The target is a DUF3572 domain-containing protein from Hyphomicrobiales.

Target sequence: MKGPRGMSPEAAEALAIQALSFLAEDSERLTRFFSVTGLDPAGIREASTAPGFLAGVLAYIASDEALATEFIAAASCSPDDIFRAHTALGGQPWEREIP

Starting minibinder sequence: SARRVLERFAREAERVPGSFEPDDPASPENLDVARAGVDFDRRELRNARGPAERAFHRRNAENFRRFLERMARETDDPTARRIYEEQLRALDAQ

Modelled complex:
């Protein structure tokens, strides 16, 4: 498939899983993730099964322009792929209002 | 595989201190975490699509509230303390 208009749930999950690998590769990157999101590292196995976990991972990356740029390069995806994946995982459209 | 990545992520997460964090609450990095975390939690709570997702983000926001309270308590810098207290109020305002 060559650049779908919407992202399939399977493709969105795969991108979110790549985001988890990306965060886990660097201890400072991972520490900031837990600090900003408020997720408890001790409870992560339980948290990872919760509705909204994977969408939240993508939302976190998207909220930090420098981090998102690094992730896009590492995952060989586009900036739009992050927003499409977030939407496909049940999130609201990223930019809901236009100024 | 997704399962294998999640298990590795969980293992790396267990090496992060539970209520981690930093030896200087007044540092620019920690003040930035405070602002970023409040913005993130408010956005995720606003955008939650149902009770289960809302409860998930509410629990995370409560953990973050405890972090802000600890930082406000631990800093000797009155400017940093005011910033943490402002972020606590912003988090509570929803």
């Amino acid at each position: 498939m060559k650049g779908p208009r919407g992202m399939s749930p399977e493709a969105a999950e795969a991108l979110a899983i790549q985001a988890l690998s990306f965060l886990a590769e660097d201890s400072e990157r991972l520490t900031r993730f837990f600090s900003v999101t408020g997720l408890d590292p001790a409870g992560i196995r339980e948290a990872s099964t919760a509705p909204g976990f994977l969408a939240g991972v993508l939302a976190y990356i998207a909220s930090d322009e420098a981090l998102a740029t690094e992730f896009i390069a590492a995952a060989s995806c586009s900036p739009d792929d992050i927003f499409r994946a977030h939407t496909a995982l049940g999130g609201q459209p990223w930019e809901r209002e236009i100024p | 595989s997704a399962r294998r990545v999640l298990e590795r992520f969980a293992r790396e997460a267990e090496r992060v201190p539970g209520s981690f964090e930093p030896d200087d609450p007044a540092s620019p990095e920690n003040l930035d975490v405070a602002r970023a975390g409040v913005d993130f939690d408010r956005r995720e709570l606003r955008n939650a699509r149902g009770p289960a997702e809302r409860a998930f983000h509410r629990r995370n926001a409560e953990n973050f509230r405890r972090f802000l309270e600890r930082m406000a308590r631990e800093t000797d810098d009155p400017t940093a303390r005011r910033i943490y207290e402002e972020q606590l109020r912003a988090l509570d305002a929803q």

Every structure and binding outcome described here comes from computation rather than experiment.

The first step makes the edit Glu29Val in the binder's second helix, and the variant comes out far behind the starting design in the prediction. Glu29 only grazes the target's Arg32, and valine has no steady partner at all, while binder Ala13 gains a contact with target Pro41. These small changes do not explain so large a loss, though the glutamate's negative charge may matter near the arginine even without close contact. The starting design remains the running best.

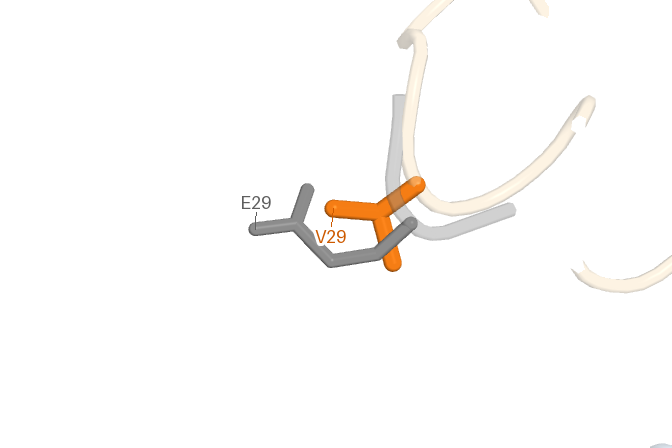
Glu29Val is shown with the old side chain in gray and the new one in orange; target residues, blue in close-ups, are too distant to be drawn here. The close-ups each come from a single predicted structure, whose polar contacts are dashed; only those that persist from model to model count as bonds in the text.

Glu29Leu, at the same position, is computed to be strongly unfavorable. Leucine still brushes the target's Arg32, but binder Asp32 loses its salt bridge to that arginine, and binder Ala36 loses contact with target Val36. Leucine suits a helix better than valine does, so poor helix formation is unlikely to explain both results. The likelier common cause is the removal of an acidic side chain beside a basic one.

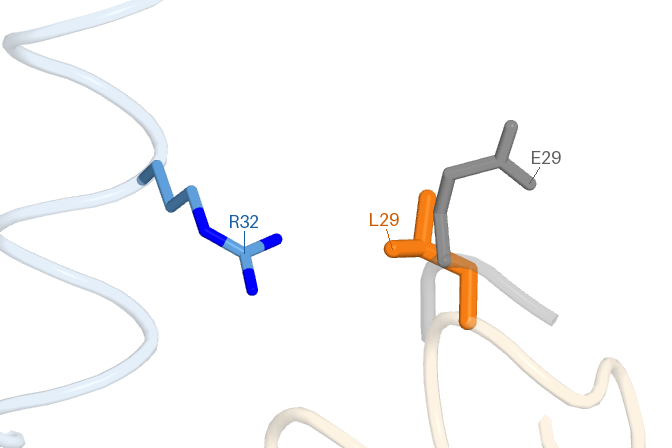
The binder's Glu29Leu edit is shown with target Arg32.

Further along the second helix, Phe40Ile is predicted to impair binding severely. The phenylalanine ring lies against the target's Thr37, Gly56, Ala59 and Tyr60. Isoleucine keeps Ala59 and Tyr60 and reaches Ser63, but gives up Thr37 and Gly56. Binder Ala36 also parts from target Val36, and a new hydrogen bond from binder Glu44 to target His86 is not enough to compensate. A shorter, branched side chain probably cannot cover this surface as the flat ring does.

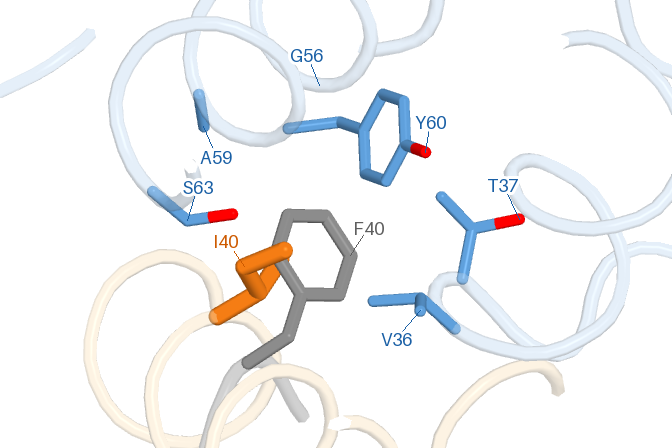
Phe40Ile is drawn among target Val36, Thr37, Gly56, Ala59, Tyr60 and Ser63.

With Ser19Val, in the loop after the binder's first helix, the modelled interface improves. Serine has no lasting contact with the target, whereas valine rests against its Thr31, Phe34 and Pro41. The loop's other contacts adjust: binder Val16 cedes target Phe34 and Pro41, and binder Phe20 picks up target Gly38. The gain plausibly comes from placing a compact hydrophobic group on a largely nonpolar patch that a small hydroxyl side chain serves poorly. The edit is carried forward in the new running best.

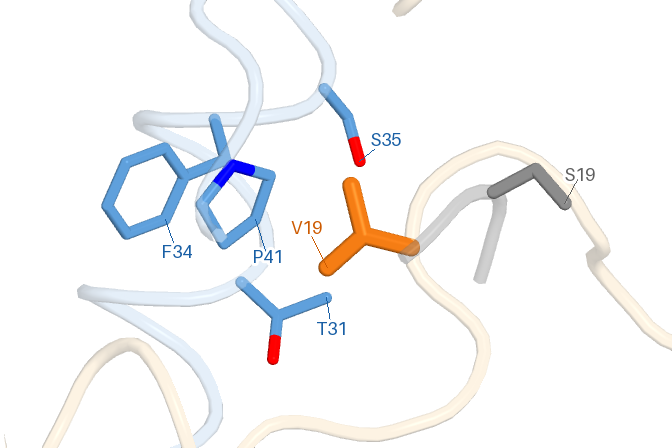
Ser19Val is shown with target Thr31, Phe34, Ser35 and Pro41, the old binder laid onto the new pose.

The next step, Phe9Leu in the first helix, leaves predicted binding about level with the running best. Phe9 sits in a hydrophobic cluster formed by the target's Leu20, Leu23, Leu30, Phe33, Phe34 and Ile44, of which leucine retains only Ile44. Binder Val5 replaces Leu6 against target Leu20, and binder Val16 returns to target Phe34 and Pro41. Such rearrangement may soften the loss, but the contacts do not fully explain why it costs so little. Phe9 is retained.

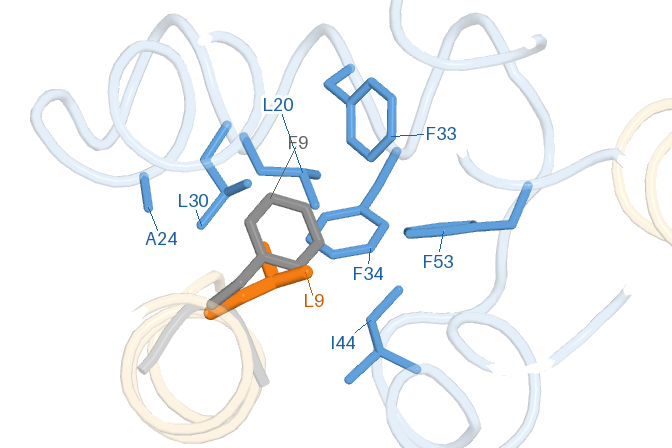
Phe9Leu appears with target residues including Leu20, Leu30, Phe33, Phe34 and Ile44.

His57Leu, in the binder's third helix, comes out behind in the prediction. Histidine has no steady target partner in this design, and leucine finds one in Pro93. Other contacts are reshuffled: binder Val16 regains target Phe34 and Pro41, while binder Glu12, Val19 and Val33 lose target Ala24, Pro41 and Val36, respectively. No single change clearly accounts for the decline, but an added hydrophobic contact evidently need not help the interface as a whole. The edit is dropped.

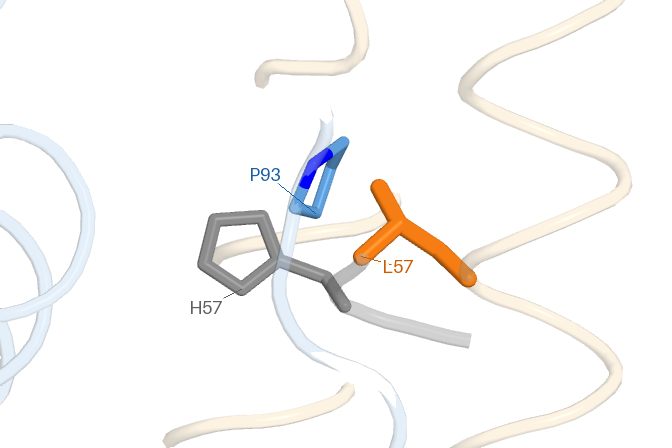
His57Leu is shown with target Pro93, the old binder superimposed on the new pose.

Glu12Arg, in the first helix, is computed to be roughly neutral. Both side chains lie against the target's Ala24, and arginine adds a hydrogen bond to that residue's backbone. Meanwhile, binder Leu6 gains target Ile17 and binder Phe9 loses target Leu23. The site seems indifferent to the sign of the charge, and the new hydrogen bond may do little more than replace one with water. The running best is unchanged.

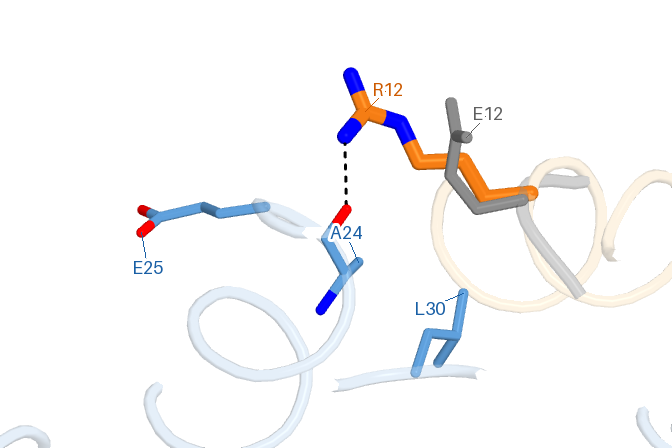
Glu12Arg is drawn beside target Ala24, Glu25 and Leu30.

With Phe40Trp, the modelled interface deteriorates sharply. Tryptophan keeps the target's Thr37 and Tyr60, loses Ala59, and meets Gly56, forming a hydrogen bond to its backbone. In the third helix, however, binder Asn60 and Asn63 both lose contact with target Gly38, and the hydrogen bond from Asn63 to its backbone disappears. The larger ring may disturb how the neighboring helix sits. Together with the isoleucine result, this suggests a site closely matched to the size and shape of phenylalanine, which stays.

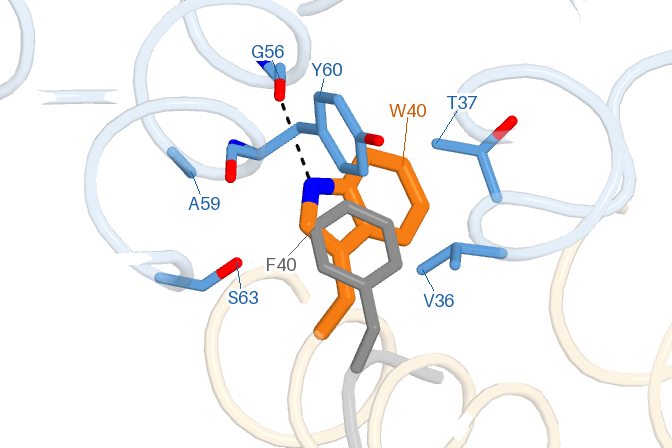
Phe40Trp is shown among target Val36, Thr37, Gly56, Ala59, Tyr60 and Ser63.

Back in the first helix, Phe9Ile is predicted to impair binding. Isoleucine touches the target's Leu20 and Ala24 but leaves the rest of the hydrophobic cluster, including Ile44. Leucine also gives up most of this cluster without a clear penalty, so losing the ring cannot be the whole reason. Isoleucine branches next to the backbone, which may suit the helix less well and keep it from reaching target Ile44 as leucine does. The edit is not kept.

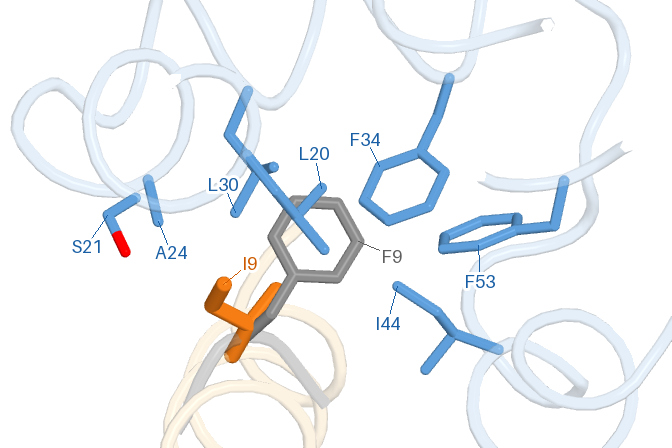
Phe9Ile appears with target residues including Leu20, Ala24, Leu30, Phe34 and Ile44.

Glu44Ala, in the binder's second helix, comes out ahead in the prediction. The glutamate only skims the target's Ala59, and alanine makes no steady contact, so the benefit is probably indirect. One helical turn away, binder Phe40 gains target Val36 and Ser63, and in the loop binder Val16 regains target Phe34, although binder Val33, Glu53 and Phe56 shed some contact. Removing a long, charged side chain with no salt-bridge partner may let the ring settle better, and alanine also favors a helix. Ala44 joins Val19 in the running best.

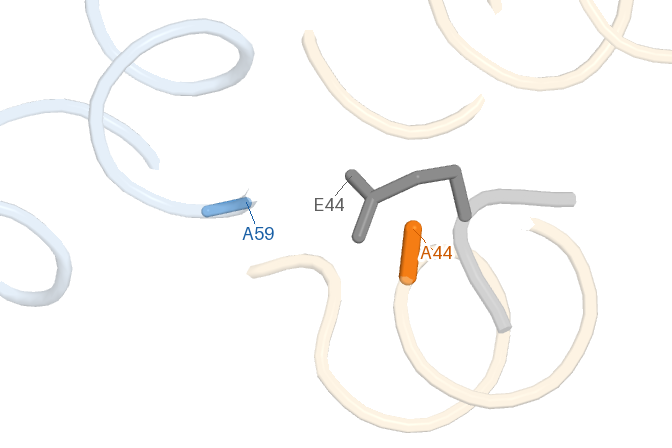
The binder's Glu44Ala edit is shown with target Ala59.

Asn47Gly, near the end of the second helix, makes little difference to predicted binding. Asparagine and glycine both make only glancing contact with the target's His86, and the rest of the interface is unchanged. This side chain appears to contribute little, and its removal is not carried forward.

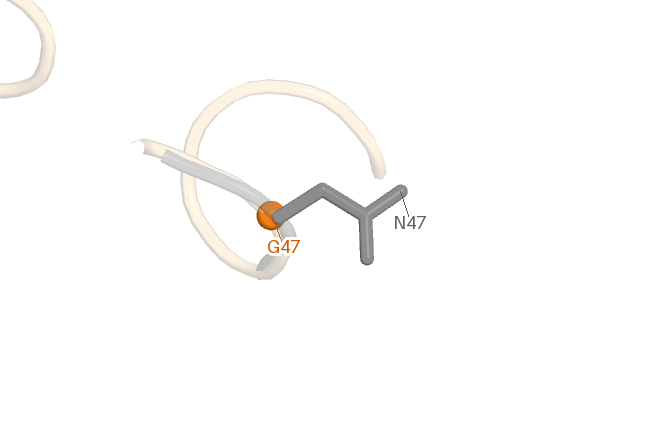
Asn47Gly is shown with no target residue near enough to be drawn.

His57Leu is now made in the design that carries Ala44, and this time the prediction is about even with the running best. Here histidine rests against the target's Gly56, while leucine has no steady partner. Binder Phe40, Phe56 and Phe64 also lose target Ser63, Gly56 and Gly38, respectively. The contacts do not explain why the edit is milder than before, but the comparison suggests that its effect depends on the surrounding design. His57 stays.

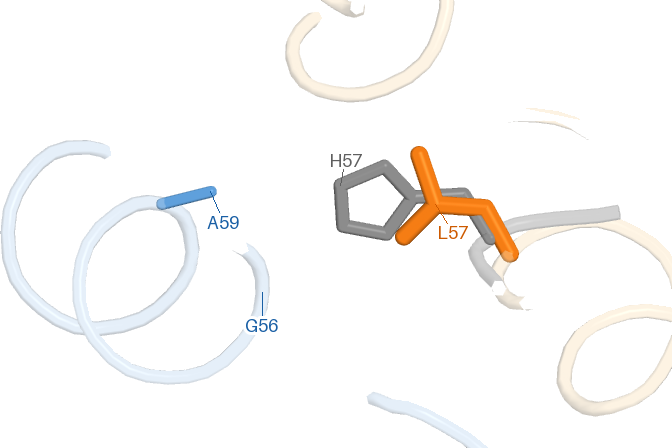
His57Leu is drawn with target Gly56 and Ala59.

With Glu7Gln, in the first helix, the modelled interface holds about steady. Glu7 forms a salt bridge with the target's Arg45, and the uncharged glutamine keeps no regular contact. The bridge may be dispensable because binder Glu14 pairs with the same arginine, and because water competes for exposed charges. The running best keeps its glutamate.

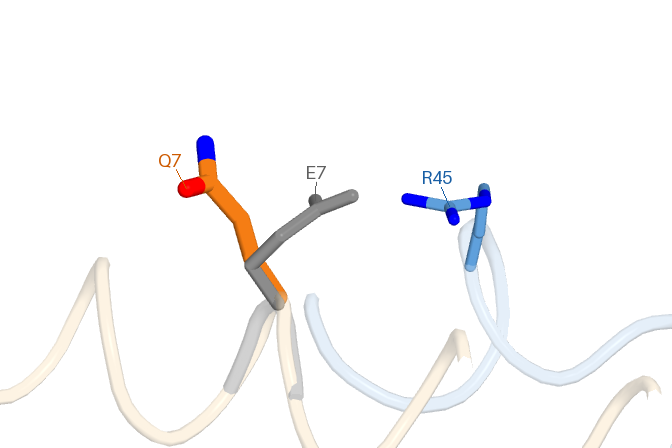
Glu7Gln is shown beside target Arg45.

Ala13Leu, also in the first helix, gives a variant about as likely to bind, by the model, as the running best. Alanine touches the target's Phe34 and Ile44, whereas leucine reaches Leu20, Leu30 and Ile44. Binder Ala2, Leu6 and Phe9 lose target Ile17, Leu20 and Leu23, respectively, while binder Arg49 gains hydrogen bonds to target His86 and Thr87. The larger side chain seems to redistribute packing without improving it, and it is not adopted.

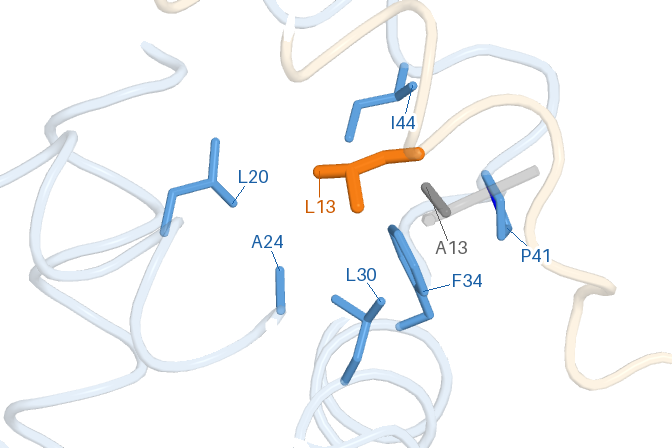
Ala13Leu appears among target Leu20, Ala24, Leu30, Phe34, Pro41 and Ile44.

Glu7Asp is computed to be neither favorable nor unfavorable. Aspartate keeps the negative charge but is shorter, and the salt bridge to the target's Arg45 dwindles to a faint contact. This agrees with the glutamine result in suggesting that the interface depends little on this particular ion pair. Glu7 again remains.

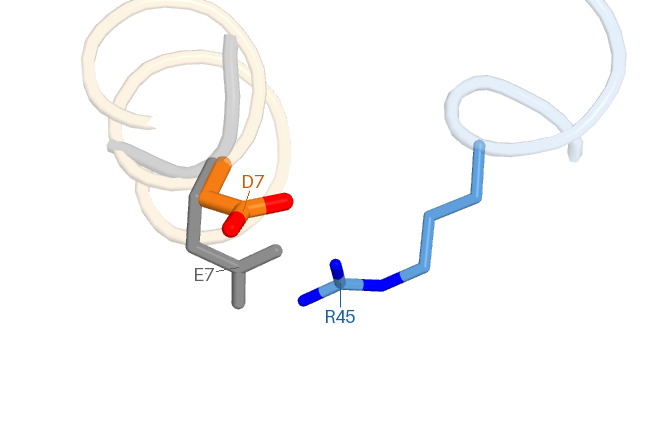
Glu7Asp is drawn with target Arg45.

Arg11Pro, within the first helix, makes the design less likely to bind, by the model. Neither residue has more than marginal contact with the target's Arg45. Nearby, binder Phe9 trades target Leu23 for Ala24 and binder Glu12 loses that alanine, while further away binder His57 loses target Gly56. Proline lacks the backbone amide hydrogen that a helix needs, so it probably distorts the segment that presents Phe9 and Glu12. The edit is discarded.

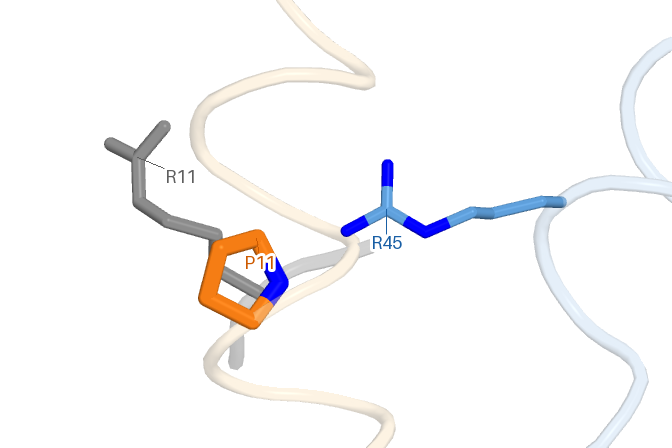
Arg11Pro is shown near target Arg45.

Asn63Arg, in the third helix, comes out about level in the prediction. Asparagine makes a hydrogen bond to the backbone of the target's Gly38. Arginine instead forms a salt bridge with target Glu95 and lies against target Arg96, bonding to its backbone, and the binder's pose shifts. Binder Asp41 gains a salt bridge to target Arg96, but binder Val19 loses target Phe34 and Pro41. New polar contacts appear to be exchanged for loop packing with no net gain, and the running best stands.

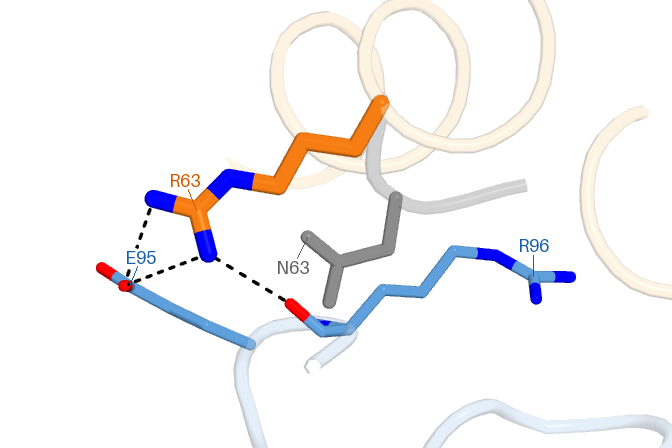
Asn63Arg is shown with target Glu95 and Arg96, the old binder laid onto the new pose.

The best design overall carries Ser19Val and Glu44Ala. It comes out far ahead of the starting design in the prediction, and its interface is modelled with confidence.

Final sequence: SARRVLERFAREAERVPGVFEPDDPASPENLDVARAGVDFDRRALRNARGPAERAFHRRNAENFRRFLERMARETDDPTARRIYEEQLRALDAQ

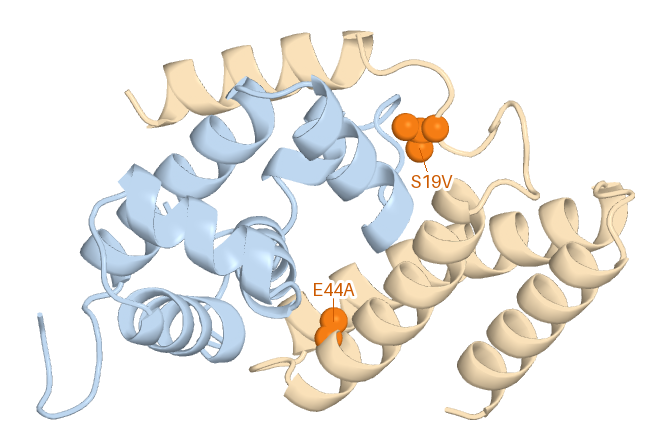
The whole final complex is shown with the target in pale blue, the binder in pale orange, and the changed side chains, Val19 and Ala44, as orange spheres.

Against this target, the predictions favor a binder that covers its nonpolar surfaces with well-fitted side chains. Binder position 40 is especially selective: phenylalanine, lying against target Val36, Thr37, Ala59, Tyr60 and Ser63, is strongly preferred to isoleucine or tryptophan. Binder position 9 faces the cluster around target Leu20, Phe34 and Ile44 and accepts phenylalanine or leucine more readily than isoleucine. Valine is preferred to serine at binder position 19, beside target Phe34 and Pro41, and alanine to glutamate at binder position 44. The binder's Val16 and Phe56 also supply hydrophobic contacts in the model, although no edit tests them.

Among the binder's charged residues, the predictions strongly favor keeping Glu29, near target Arg32, over replacing it with valine or leucine, despite its slight contact. The salt bridge from binder Glu7 and the sign of the charge at binder position 12 appear to matter little. Proline within the first helix is best avoided, and leucine at binder position 57 is neutral at best. Extra bulk at binder position 13 and new ion pairs accompanying arginine at binder position 63 bring no predicted gain in binding, perhaps because existing packing is lost in exchange.